An arginine on a loop of the polyketide cyclase from Cellulomonas sits beside a short strand whose backbone is available for pairing. The starting nanobody laid its third binding loop, CDR3, along that strand and past the arginine. All structures and binding changes described here are a computational model's predictions, and none was observed experimentally.

The target: MPSHDHHADTPTEVALSPEQTALVDRIVRDHAAAAPPGWLRIVSREECSVSAEADGTGTVQVVVVQTPAGLEQQTFRPSRTLFFENDDLLRELAAESPTQTVVLHLVIDRDGTHEARFTVDVPRVLVGVRDETSSKPVHEYLERNRAELTALLG

The starting nanobody: QVQLVESGGGLVQPGGSLRLSCAASGSITPFDTMGWYRQAPGEQRESVASMDRGGIAIYADSVKGRFTISRDNAKNTVALQMNSLKPEDTAVYYCHAYFLGGAIEDNYWGQGTQVTVSS

Co-folded model of the target and the binder:
Amino acid sequence: MPSHDHHADTPTEVALSPEQTALVDRIVRDHAAAAPPGWLRIVSREECSVSAEADGTGTVQVVVVQTPAGLEQQTFRPSRTLFFENDDLLRELAAESPTQTVVLHLVIDRDGTHEARFTVDVPRVLVGVRDETSSKPVHEYLERNRAELTALLG
Amino acid sequence: QVQLVESGGGLVQPGGSLRLSCAASGSITPFDTMGWYRQAPGEQRESVASMDRGGIAIYADSVKGRFTISRDNAKNTVALQMNSLKPEDTAVYYCHAYFLGGAIEDNYWGQGTQVTVSS
């Protein structure tokens, strides 16, 4: 939640059509099927811009895995089966947004549930920003969420 | 901001040749992969050819032996020499650049250049 003290902009969430929602569900299942053995949670930030300044996507994705040595975080690479469908979805949403950009925040749990939040926000990963507003919360996910993730095991 | 600009498309007779070129601006680091995709009307975009930073190329089966990809890492350019062109090669060809930095993946696309193979 945004802080009351900073007039922080909470990015406008984007509503999906039933067809787009069904596609997200397919993408989530495809990601879960590609996850390594012992996975607990997949976390990603996906950005798309179709603006004159950039045309492309910037993505950061990790997976938290339970191993015999404990919790481990790995780079997550989805199957390529739905790559263009995912790309087309993001491009369609970006093209319709006021800034010609969209950001997807995605969390997938091993129990089959997920949270997918699409927002009108500026691309940060795609333009090389590597801080608290972009890739660090995903890159450092296990470090930042260890207590919660450990409790899920207990 | 990274921008990819294609050139070299056009109309050509069956059996002819074209050379597509793509230049990336806005990046001083060589991309991990550069390549070409194409899309015919009513179809999904498909990979045609790609080349990694080390010069390893991958081609779609339908173009092997006819198309040759090359790149210049210092200039961040990629080219596709297309020989023995067939009507089924008719499509919009998109330049693609891919950057992989640990868990980060960036995909950049050009606006596309039309290739038409017709009498």

Residues are numbered sequentially along each chain, without an antibody numbering scheme. The arginine is the target's R77, and the strand runs from D55 to V62. Every mutation was made in the nanobody, on the best design so far.

The first candidate combined A103->Y, E105->D and N107->A in CDR3. The old residues made backbone hydrogen bonds to the target's Q61, T59 and T57, respectively, while E105 also formed a salt bridge with R77 and N107 touched F83. The change seemed to hurt predicted binding badly. The model could not place this nanobody reliably, so no single mutation could be blamed.

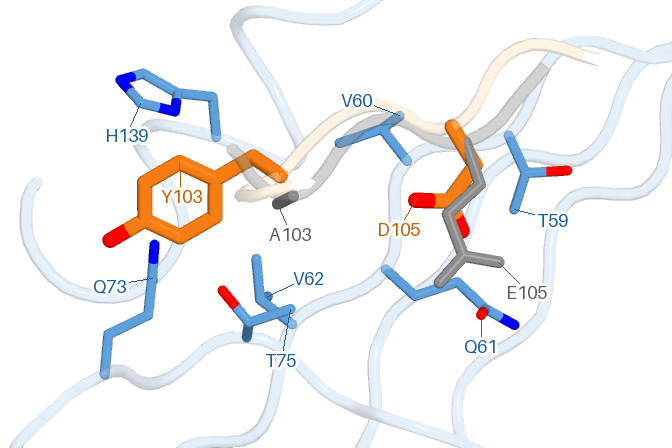
A103->Y and E105->D near the target's T59, Q61 and H139, with old side chains gray, new ones orange and target residues blue. Throughout, dashed lines are the polar contacts of just the one model drawn; the text goes by what most predictions agree on, which may be fewer bonds.

Next came E105->P, D106->L and N107->H, replacing two of the same strand partners and the aspartate that lay against the target's L126. The predicted effect was much weaker binding, again without a trustworthy pose. Proline has no backbone NH to donate, so it may have broken the pairing with T59.

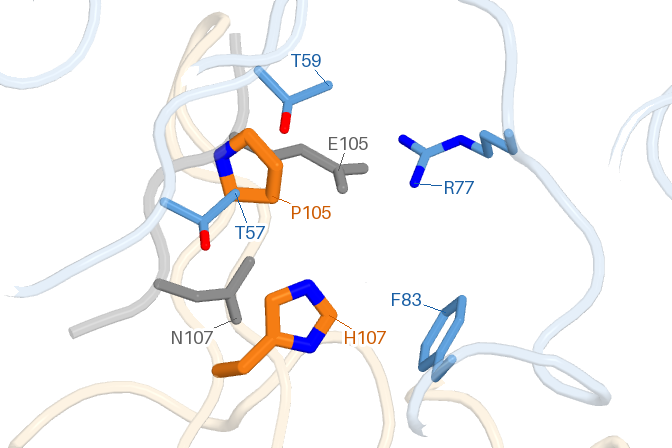
E105->P and N107->H near the target's T57, T59, R77 and F83.

I104->T and Y108->G followed. I104 nestled among the target's V60, V125, R130 and H139, and Y108 touched L126 and hydrogen-bonded to its backbone. With both applied, binding was expected to weaken sharply, and the placement was uncertain. Shrinking both side chains probably removed too much nonpolar surface.

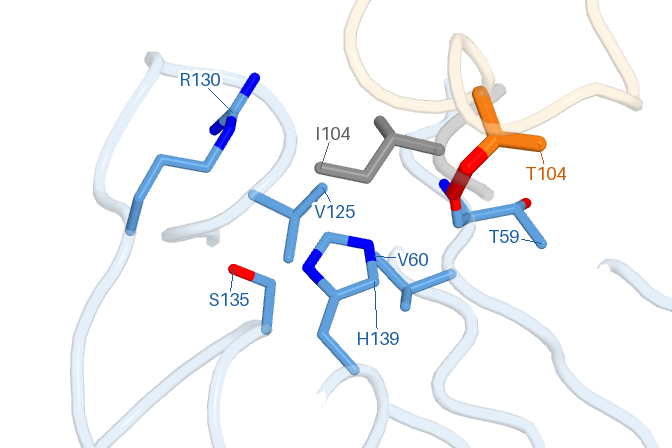
I104->T among the target's V60, V125, R130 and H139.

A103->P and Y108->W altered the backbone partner of the target's Q61 and the ring beside L126. Predicted affinity increased, and this became the best design so far. P103 kept the backbone bond and added contact with V60 and H139, while W108 stayed against L126 without the hydrogen bond. Extra packing or a stiffer loop might explain the gain, though neither mutation could claim it alone.

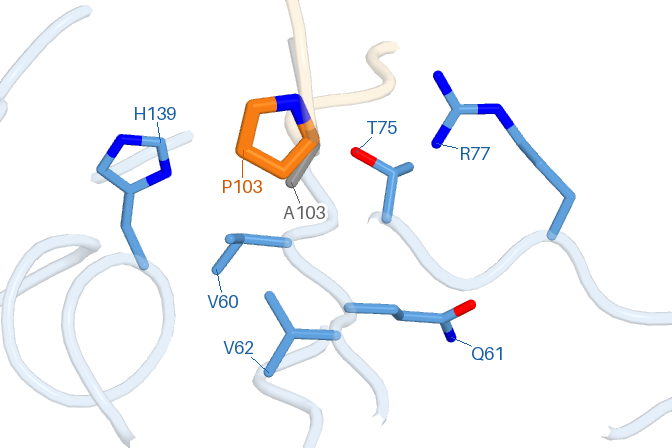
A103->P beside the target's V60, Q61 and H139.

L100->E replaced a CDR3 leucine that only grazed the target's R77. The change seemed to help in the model and was kept. E100 lay against R77 and formed a salt bridge, suggesting that this arginine was better served by an opposite charge than by a nonpolar neighbor.

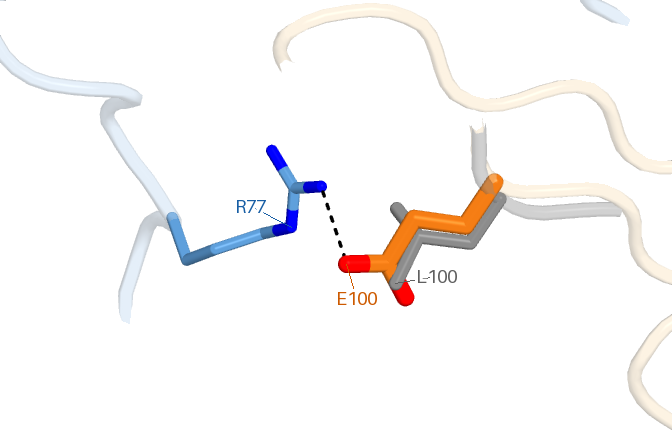
L100->E beside the target's R77.

D106->L was then tried alone, removing the aspartate next to the target's L126. The predicted effect was stronger binding, so it too was carried forward. The leucine settled against V125. This nonpolar stretch of loop probably suited a hydrocarbon side chain better than a short, water-loving acid.

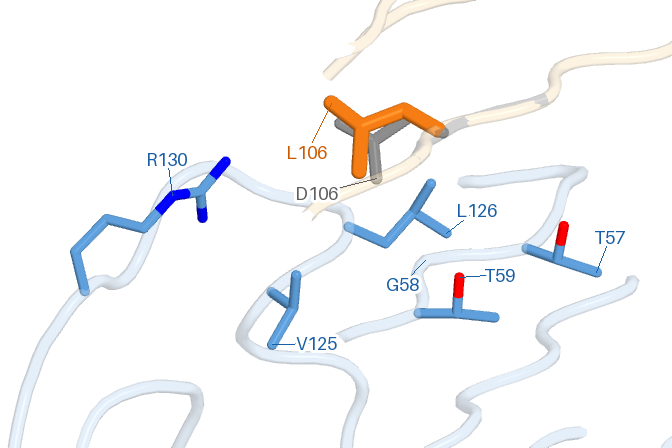
D106->L near the target's V125, L126 and R130.

N107->H changed the residue paired with the target's T57. Binding was expected to persist about unchanged, and the mutation was not kept. Histidine preserved the backbone bond and touched F83, an addition that apparently counted for little.

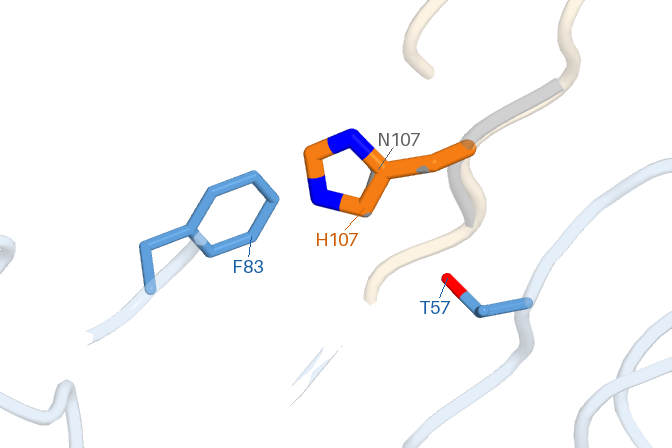
N107->H beside the target's T57 and F83.

Another candidate joined P103->A, E105->R and N107->H, at the positions paired with the target's Q61, T59 and T57. Predicted affinity roughly matched the best design so far, which stayed in place. The backbone bonds all survived. A103 lost proline's packing and H107 touched F83, while R105 hydrogen-bonded to Q61 and the backbone of F76 but sat near the like-charged R77. Gains and losses may have cancelled, or each may have been small.

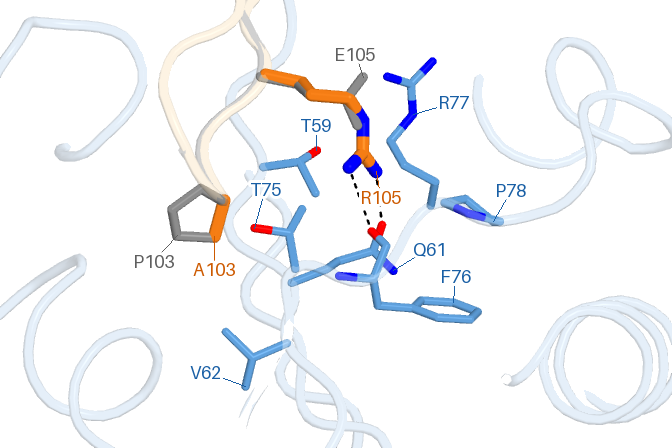
E105->R and P103->A near the target's T59, Q61, F76 and R77.

W108->Y swapped the tryptophan resting on the target's L126 back to tyrosine. It seemed to do little to predicted binding, so tryptophan stayed. Tyrosine kept the contact and regained its hydrogen bond to the L126 backbone. Either aromatic ring apparently served.

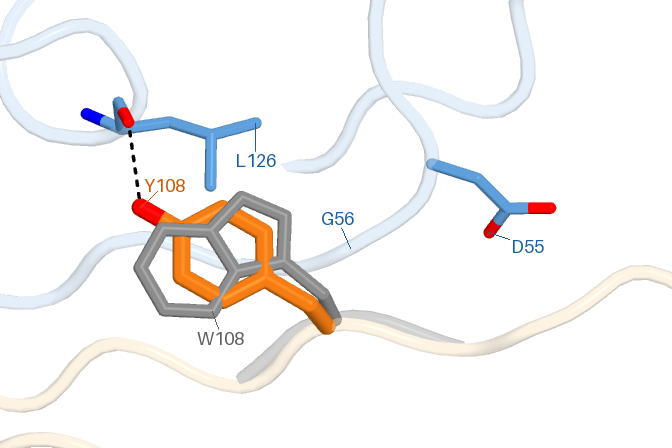
W108->Y near the target's G56 and L126.

P103->A alone removed the ring touching the target's V60, V62 and H139. Predicted binding was neither stronger nor weaker, and proline remained. Alanine held the Q61 bond, and the binder's I104 picked up V125 and H139, perhaps compensating. With both reversals neutral, the contacts left the earlier joint gain at 103 and 108 unexplained.

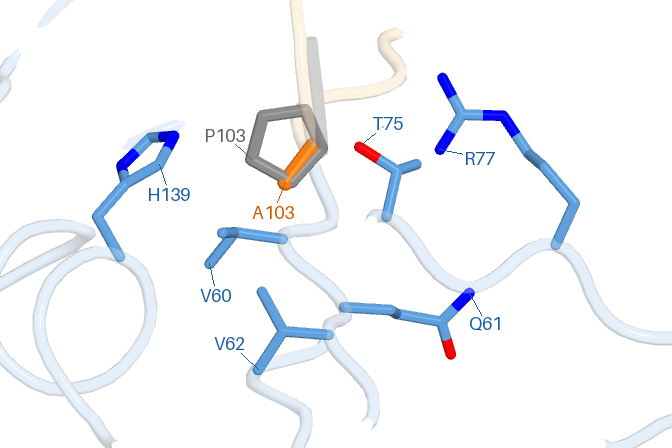
P103->A beside the target's V60, V62 and H139.

L106->G took away the side chain lying against the target's V125. Binding was expected to weaken, and the candidate was dropped. Glycine merely brushed T57 and G58, so the cost probably came from lost packing and a floppier loop.

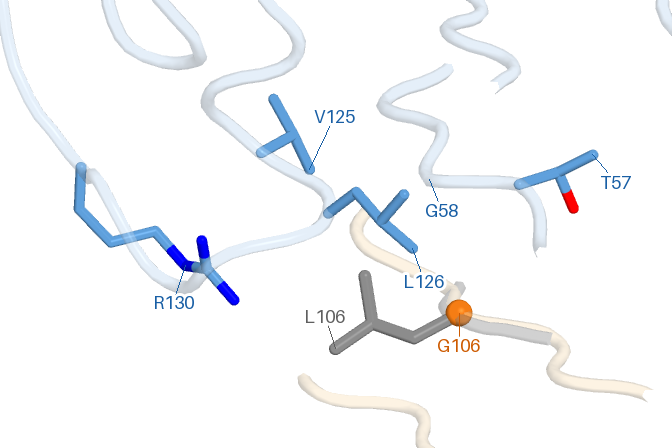
L106->G near the target's T57, G58 and V125.

E105->R by itself changed the backbone partner of the target's T59. Predicted affinity was about level, and glutamate was retained. Arginine kept the pairing, hydrogen-bonded to Q61 and the F76 backbone, and touched P78. That a charge reversal mattered so little suggested the backbone was doing the main work here.

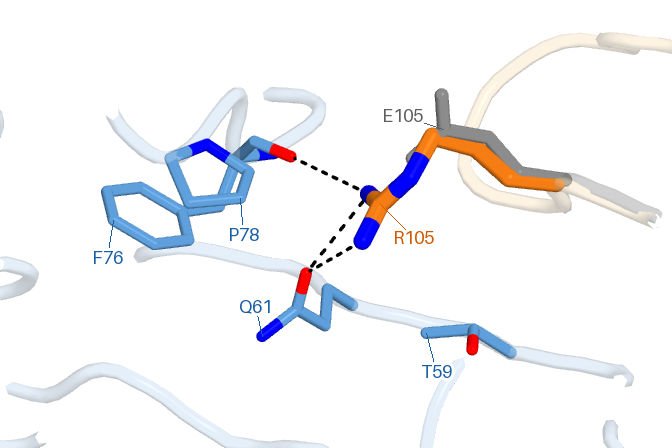
E105->R near the target's T59, Q61, F76 and P78.

P103->Y, E105->G and N107->E revisited the partners of the target's Q61, T59 and T57. The combination seemed to hurt predicted binding and was set aside. Yet the backbone bonds held, Y103 reached across to Q73, Q74 and T75, and E107 touched F83. The contacts did not explain the loss, although glycine may have loosened the strand.

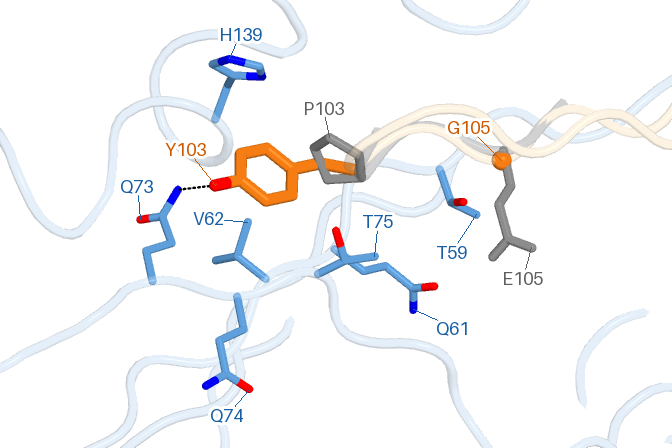
P103->Y and E105->G near the target's T59, Q61, Q73 and T75.

L106->K replaced the leucine against the target's V125. The computed effect on binding was close to none, so leucine stayed. Lysine lay along L126 and hydrogen-bonded to the V125 backbone. Its long hydrocarbon stem plausibly supplied what aspartate and glycine lacked.

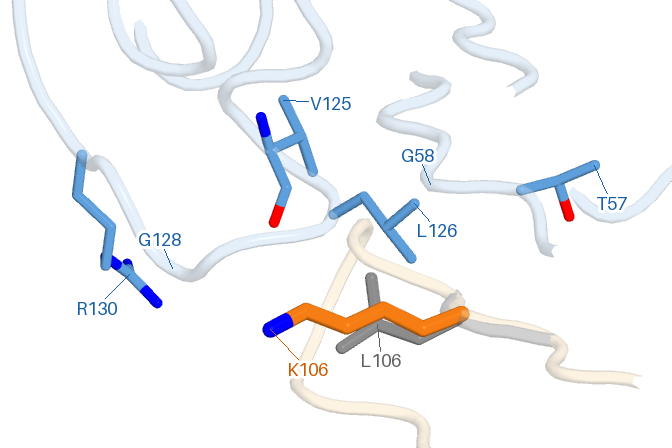
L106->K beside the target's V125 and L126.

I104->K, E105->R and L106->V changed neighbors that contacted the target's V60 and R130, T59, and V125, respectively. Binding was expected to weaken, and none was kept. K104 touched V125 but left V60 and R130, R105 sat near R77, and V106 shifted to L126. Since E105->R was neutral alone, suspicion fell on the other two, especially a positive charge replacing the isoleucine beside R130.

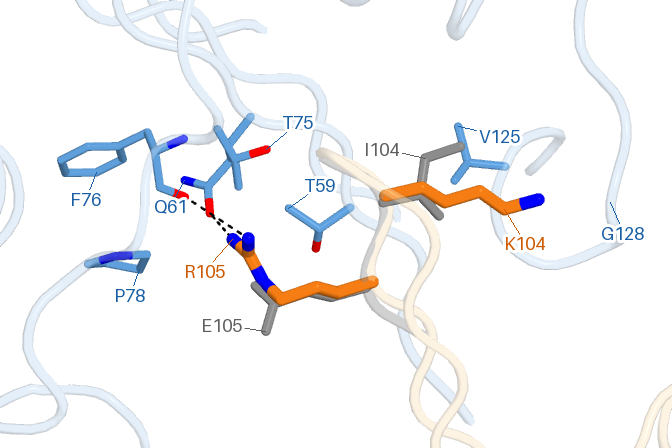
E105->R and I104->K near the target's T59, Q61, F76 and V125.

P103->K replaced the proline that paired with the target's Q61 and touched V60, V62 and H139. Predicted affinity decreased, and proline stayed. Lysine retained only the H139 contact. Alanine had shed the packing at no apparent cost, so losing the backbone bond was the likelier cause.

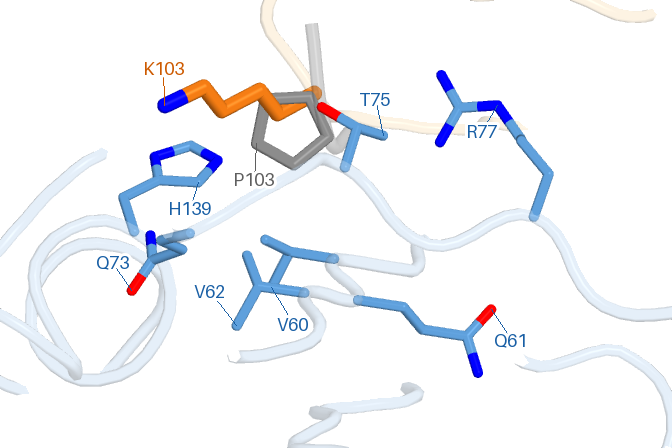
P103->K near the target's V60, Q61 and H139.

T33->E in CDR1 was combined with N107->H and W108->Y. T33 had no steady contact, N107 paired with the target's T57, and W108 rested on L126. The change seemed to help in the model and was kept. E33 formed a salt bridge with R80, H107 touched R80 and F83, and Y108 regained its hydrogen bond to L126. The two CDR3 mutations had each been neutral alone, which pointed toward the salt bridge, but T33->E was never tested separately.

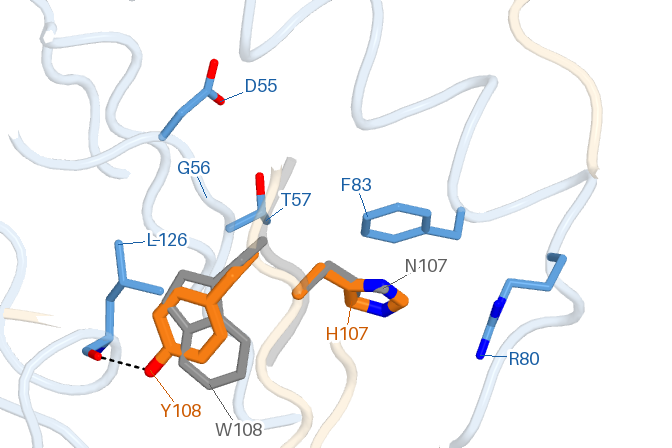
N107->H and W108->Y near the target's T57, R80, F83 and L126.

That candidate was the best overall, with a confidently modelled interface and far better predicted binding than the start. It carried T33->E, L100->E, A103->P, D106->L and N107->H.

The final nanobody: QVQLVESGGGLVQPGGSLRLSCAASGSITPFDEMGWYRQAPGEQRESVASMDRGGIAIYADSVKGRFTISRDNAKNTVALQMNSLKPEDTAVYYCHAYFEGGPIELHYWGQGTQVTVSS

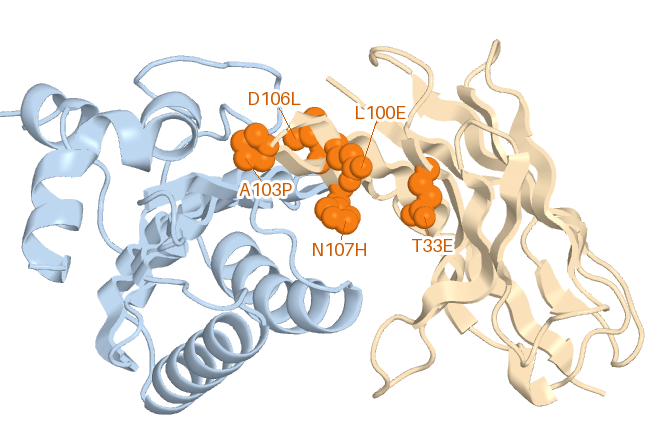
The whole final complex, with the target pale blue, the nanobody pale orange and side chains that differ from the start as orange spheres.

For this target, the predictions favor a CDR3 whose backbone at 103, 105, 107 and the adjoining 109 pairs with the target's Q61, T59, T57 and D55. Position 103 does well with a compact proline or alanine, while 105 accepts glutamate or arginine and 107 asparagine or histidine. On the side facing the target's V60, V125 and L126, they favor isoleucine at 104, a substantial hydrocarbon stretch at 106 and an aromatic ring at 108. They also favor glutamate at 100 for the target's R77 and, less certainly, at 33 for R80.

They disfavor lysine at 103 and glycine or aspartate at 106. Tyrosine at 103, threonine or lysine at 104, proline, glycine or aspartate at 105, and glycine at 108 also deserve caution, though these appeared only in combinations predicted to bind more weakly.